The target was a bacterial transcriptional regulator of the LysR family, or more exactly a fragment of one.

Target sequence: MPVNFDLTELYAFRALREYGNFRLAAESICLSQSALSRRIEKLEAALGTKLFDRTTRRVTLTLYGQPFADR

The site combined an extended stretch at the target's N-terminus, a helical face running from L7 to R17, and a second helix and loop spanning L43 to L51. The binder was a 92-residue miniprotein.

Starting binder: PSEELVEKMKEIIKENFGEEGLRAVKAIKVRNGVYAVAFMSDKGNAYIVVYDEEEGSFLFVEKPKDEEELREMHDIIVELSEVLSEALEEQQ

Co-folded model of the target and the binder:
């Protein structure tokens, strides 16, 4: 069965979240900026929402760290 | 996720990887209608599946190569679910 994203999209997401900058994130995982953008767009399309256009200016992920406590 | 969904995820793992004897070991609600579940087999293999109930489709089906990669994938999916919660609130 076809899938909508794979591991490469997840690693792209983590890199962009960590660096907050497309150029730096792409370099960290050895991609061009266009390749990084395509992976992020693929992930956003699969999930039906934007993750980074305006969100990269808002870094609030630490407020939602509860999933580890629910283990 | 429902027991029916978990069994559907086990079936896709069997189809893609030929693995049986799976137990769900962790589940994350990525967002309303989208679930991620981690599985372990009796042979020690691990798998992660993400399913979208609204679209009726598998978003992600992968076999981490080891326990470290399994933890990385799990952590990224948790972070993704947190970002999605914020993004959906901002868009509404």
């Amino acid at each position: 069965m076809p899938v909508n994203f794979d591991l490469t999209e997840l690693y792209a997401f983590r890199a962009l979240r960590e660096y907050g900058n497309f150029r730096l994130a792409a370099e960290s995982i050895c991609l061009s900026q266009s390749a990084l953008s395509r992976r992020i767009e693929k992930l956003e399309a699969a999930l039906g929402t934007k993750l980074f256009d305006r969100t990269t200016r808002r870094v609030t992920l630490t407020l939602y760290g509860q999933p580890f406590a629910d283990r | 996720p429902s027991e029916e969904l978990v069994e559907k995820m086990k079936e896709i793992i069997k189809e893609n990887f030929g693995e049986e004897g799976l137990r769900a070991v962790k589940a994350i609600k990525v967002r309303n209608g989208v679930y991620a579940v981690a599985f372990m087999s009796d042979k020690g293999n691990a798998y992660i599946v993400v399913y979208d109930e609204e679209e009726g489709s598998f978003l992600f089906v992968e076999k981490p190569k080891d326990e470290e990669e399994l933890r990385e994938m799990h952590d990224i999916i948790v972070e993704l679910s947190e970002v999605l919660s914020e993004a959906l609130e901002e868009q509404q």

The binder's fourth strand paired with the target's N-terminal stretch, while its second helix lay across the helical face. All structures and changes in binding described here came from computation, not experiment. Each mutant was built on, and compared with, the best design so far, called the incumbent.

## Mutant 1: positions 9, 25 and 58

With M9->H, V25->L and F58->L, the starting design was predicted to be outperformed as a binder. The first two positions had no lasting contact with the target before or after. On the fourth strand, F58 had rested against target M1, whereas L58 lay against V3 and formed a backbone hydrogen bond with N4. Better strand pairing may have outweighed the loss of binder V61's contact with target V3 and binder E72's hydrogen bond to target Y11, though no swap was tested alone. All three were carried forward.

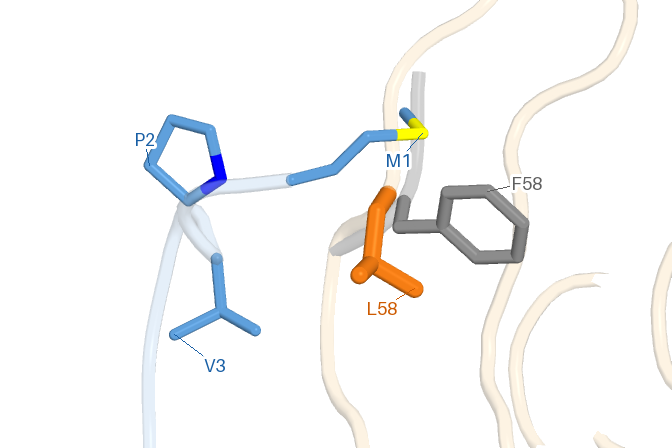
F58->L beside target M1, P2 and V3, with the old side chain gray, the new one orange and target residues blue. Each close-up shows one of several predicted models, with close polar atoms joined by dashes; a bond that most other predictions lack is treated as absent in the text.

## Mutant 2: positions 60 and 83

The mutant carrying F60->K and V83->W was predicted to bind worse. Binder F60 had nestled among target F5, D6, L7 and L10, but lysine only grazed V3 and F5. Tryptophan kept valine's contacts with target F13, R17 and L51, reached F52 and L61, and hydrogen-bonded to the L51 backbone. The binder also shifted, and its L59 lost a backbone bond to target N4. Trading a ring for a charge in a largely nonpolar patch was a plausible cause, but the bulky tryptophan could have contributed. Neither swap was kept.

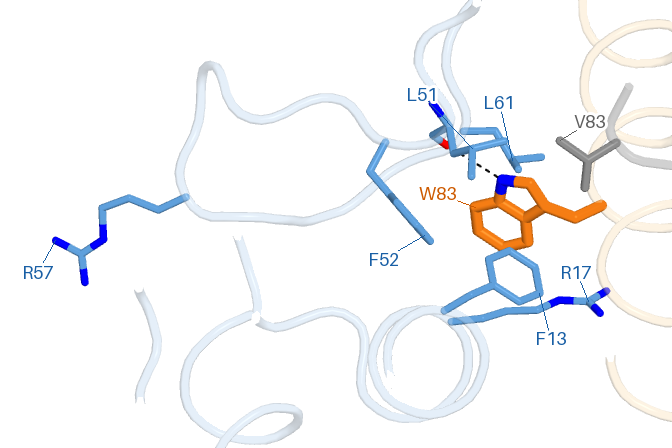
V83->W with target F13, R17, L51, F52 and L61.

## Mutant 3: position 79

E79->D made the binder superior to the incumbent in predicted binding. Both acids, on the second helix, touched target F13 and formed a salt bridge with R17. Aspartate no longer lay against R17 but reached target F68. Being one carbon shorter, it may have held the same charge pair with less flexibility to surrender. The swap was adopted.

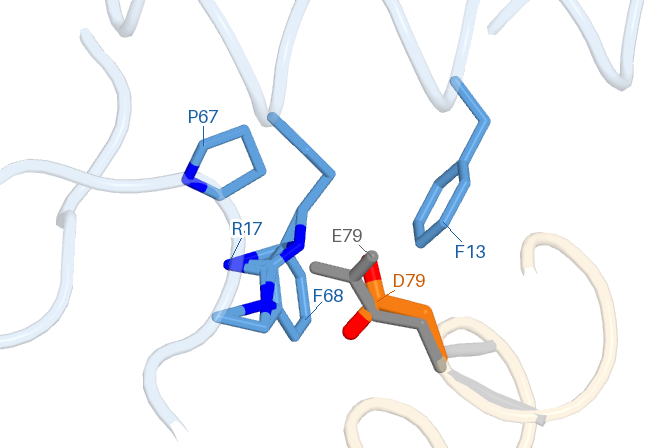
E79->D near target F13, R17 and F68, with the old binder overlaid on the new pose.

## Mutant 4: positions 83 and 87

V83->T with A87->G weakened predicted binding. Threonine touched target L51 and L61 but gave up F13 and R17, and glycine lost alanine's faint contact with target T49 and K50. A hydroxyl may have suited the nonpolar surface poorly, or glycine may have loosened the second helix. Both were discarded.

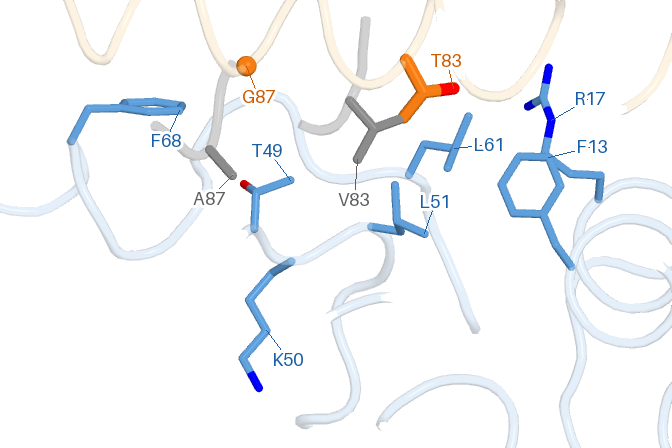
V83->T and A87->G near target F13, R17, T49, K50 and L51.

## Mutant 5: positions 16 and 59

For N16->M with L59->N, the computed verdict was strongly destabilizing for binding. No reliable bound arrangement emerged. Binder N16, on the first helix, had only brushed target M1, but L59 had lain against target N4 and F5 and shared backbone hydrogen bonds with both. Asparagine is polar and a poor strand former, which made that swap the likelier culprit. The incumbent stayed.

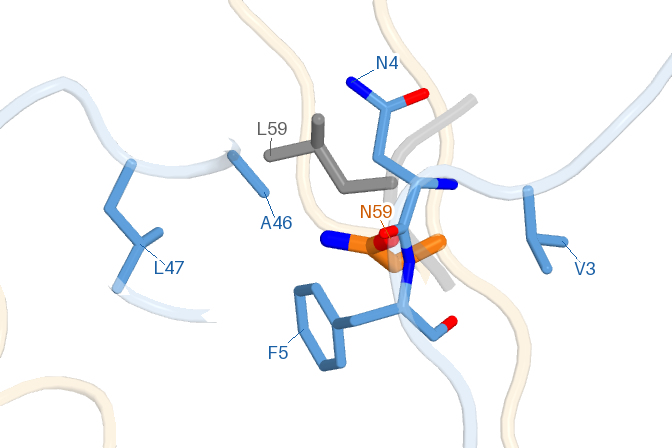
L59->N near target V3, N4 and F5, with the mutant overlaid on the incumbent's pose.

## Mutant 6: positions 50 and 69

Once V50->M and E69->Q were made, the incumbent was expected to be outperformed. On the third strand, V50 had made no regular contact, while the longer methionine reached target F5. On the second helix, E69 had skimmed target Y11, and glutamine hydrogen-bonded to it. Either new contact could have helped, and both swaps were retained.

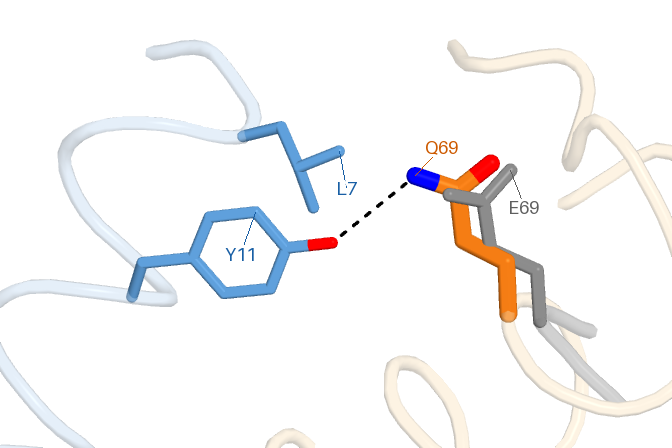
E69->Q beside target L7 and Y11.

## Mutant 7: positions 62, 69 and 79

The E62->M, Q69->S and D79->S mutant was predicted to bind far worse, and the complex could not be modelled with confidence. In the incumbent, E62 had touched target L7, Q69 had bonded to Y11, and D79 had met F13 and paired with R17. Serine carries no charge and was probably too short to replace either polar link, though the blame could not be divided. None was kept.

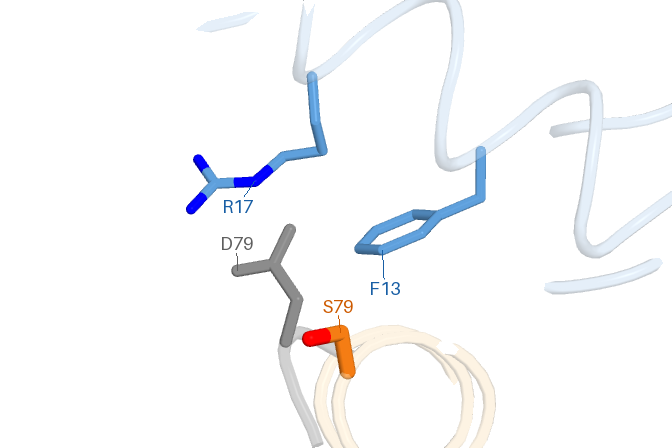
D79->S near target F13 and R17, with the mutant overlaid on the incumbent's pose.

## Mutant 8: positions 52 and 81

In predicted binding, D52->N with S81->A left the binder on par with the incumbent. Neither position, on the third strand and second helix respectively, engaged the target in either form. The incumbent was unchanged.

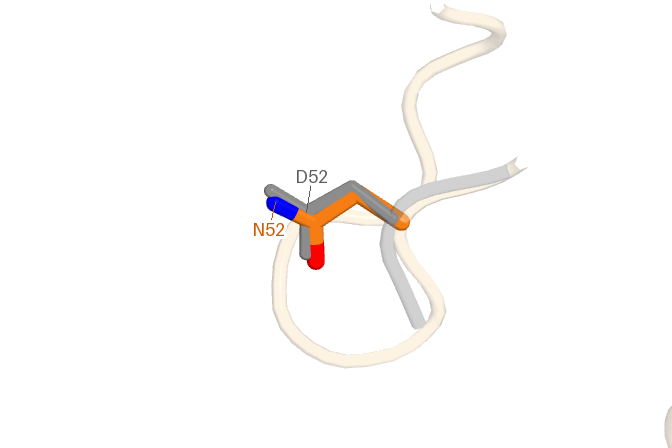
D52->N, with no target residue near enough to be drawn.

## Mutant 9: positions 79 and 83

D79->H with V83->Y weakened modelled binding. Histidine still touched target R17 but lost the salt bridge and the contact with F13. Tyrosine kept target F13 and R17 and exchanged L51 for L61, while binder E90 gained a contact with target Y64. The missing charge pair offered the simplest explanation, although a large ring at 83 may also have fitted badly. Both swaps were dropped.

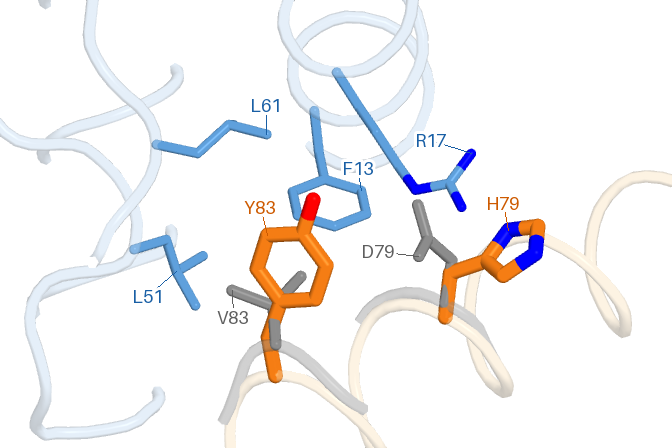
D79->H and V83->Y with target F13, R17, L51 and L61.

## Mutant 10: positions 51, 73 and 77

Y51->L, M73->S and I77->M together were predicted to be strongly destabilizing for binding. Binder position 51 stayed clear of the target, and methionine at 77 touched target L10 as isoleucine had. The visible loss was at 73, where methionine had covered target L7 and serine scarcely reached it. That gap may have been responsible, as may changes within the binder's own core. The set was rejected.

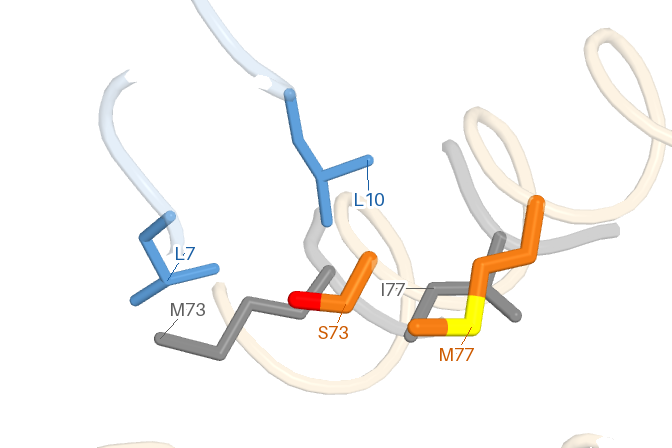
M73->S and I77->M beside target L7 and L10.

## Mutant 11: position 83

With V83->Q, the incumbent was roughly matched in predicted binding. Glutamine kept the contact with target F13 and replaced nonpolar contacts at R17 and L51 with hydrogen bonds to R17 and the L51 backbone. Binder D79 lost touch with target F13. The exchange apparently balanced, suggesting that this position tolerated a polar group able to find partners. Valine remained.

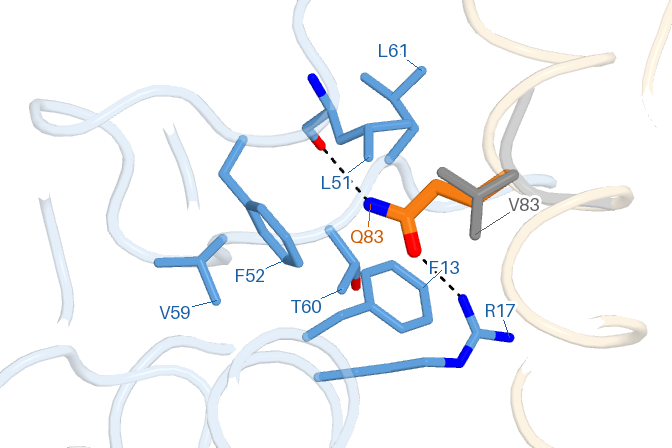
V83->Q with target F13, R17 and L51.

## Mutant 12: positions 53 and 61

The E53->A and V61->L mutant was predicted to bind better. Binder position 53 lay in a loop with no persistent target contact, and leucine at 61, on the fourth strand, grazed target V3 just as valine had. The contacts did not explain the gain. Both swaps were carried forward.

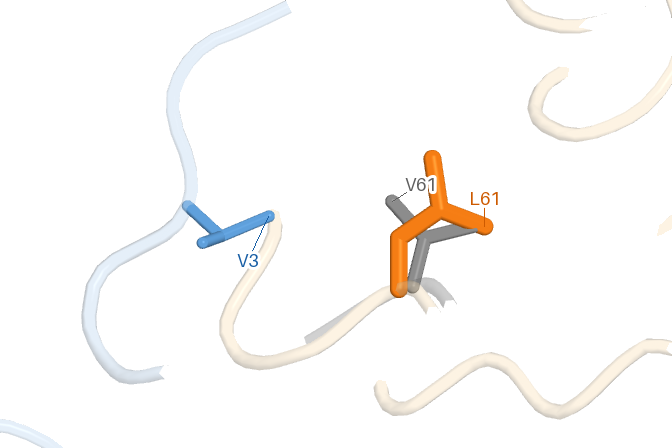
V61->L near target V3, with the old binder overlaid on the new pose.

## Mutant 13: position 84

L84->V made the binder superior to the incumbent in computed binding. Leucine, on the second helix, had touched target T49 and L51, whereas valine touched only T49. A lost contact could not itself explain the improvement, but the smaller side chain perhaps let the helix settle more easily against the target loop. The swap was adopted.

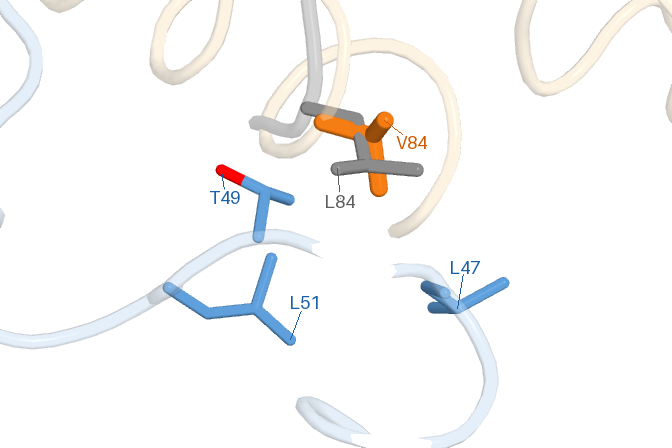
L84->V beside target L47, T49 and L51.

## Mutant 14: position 90

E90->R had little effect on predicted binding. Near the end of the second helix, glutamate had made no steady contact, and arginine merely brushed target K50 and L51. The charge reversal was probably too peripheral to matter, and it was not kept.

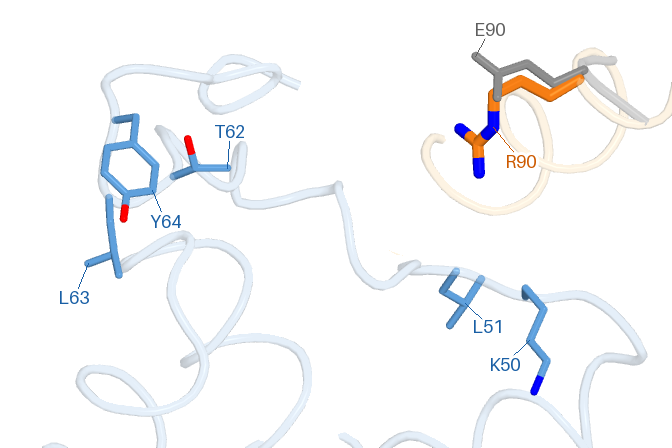
E90->R near target K50, L51 and Y64.

## Mutant 15: positions 43 and 86

For K43->R with E86->A, the computed verdict was about neutral for binding. Neither the binder's loop position 43 nor its helical position 86 held a target contact before or after. The incumbent stood.

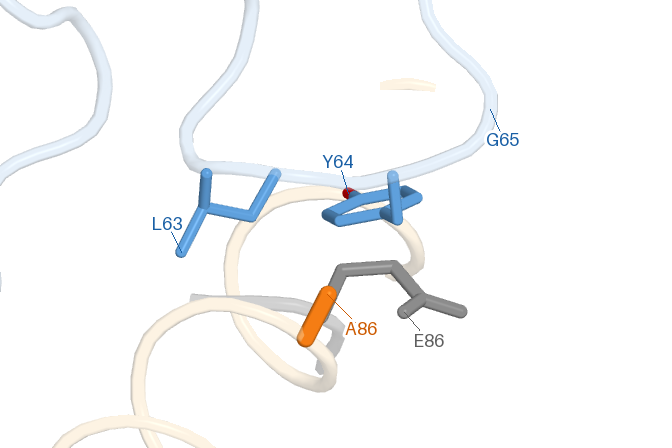
E86->A near target L63, Y64 and G65.

## Mutant 16: position 60

With F60->V, the incumbent was predicted to remain by far the better binder. No credible complex was found for the mutant. Valine is nonpolar and suits strands, but presumably could not fill the space the ring had occupied among target F5, D6, L7 and L10. This single swap, consistent with the earlier lysine mutant, pointed to a need for nonpolar bulk. Phenylalanine stayed.

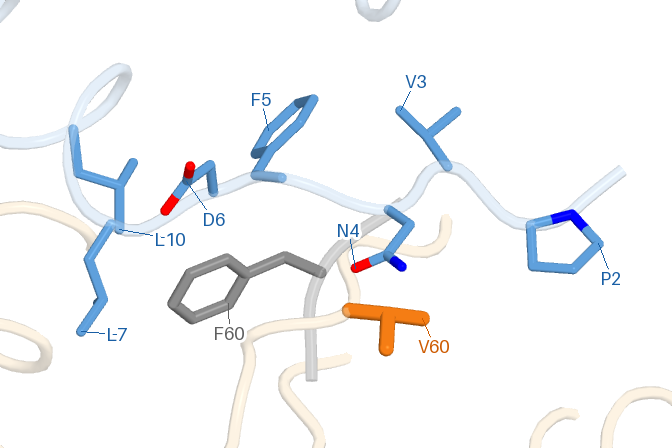
F60->V among target F5, D6, L7 and L10.

## What the target favored

The best design was mutant 13, which carried M9->H, V25->L, V50->M, E53->A, F58->L, V61->L, E69->Q, E79->D and L84->V. It had a confidently modelled interface and was predicted to bind far better than the start.

Final binder: PSEELVEKHKEIIKENFGEEGLRALKAIKVRNGVYAVAFMSDKGNAYIVMYDAEEGSLLFLEKPKDEEQLREMHDIIVDLSEVVSEALEEQQ

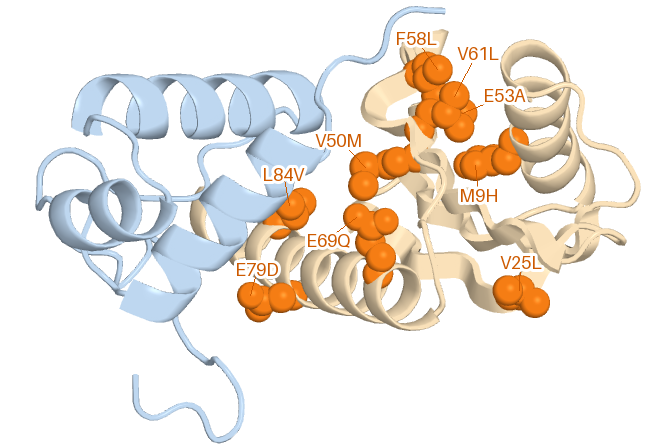
The final complex, with the target pale blue, the binder pale orange and side chains that differ from the start as orange spheres.

The predictions favored a binder strand whose L58 and L59 paired with the backbone of target N4 and F5, with a large nonpolar ring at 60 and M50 also reaching target F5. Alongside it, the binder's nonpolar M73, I76, I77 and L80 covered target L7, L10, F13 and their neighbors. Valine was preferred to leucine at 84, and either valine or glutamine served at 83.

Around this core, the models favored a short acid at binder position 79 facing target R17. In the final complex, binder E72 bonded to target Y11 and R14, R31 to the backbone of target L47 and G48, and Q91 to target T49.

The clearest change to avoid was shrinking binder F60. On weaker evidence from combined swaps, the predictions also disfavored lysine at 60, asparagine at 59, serine at 73, loss of the acid at 79, and threonine or large rings at 83.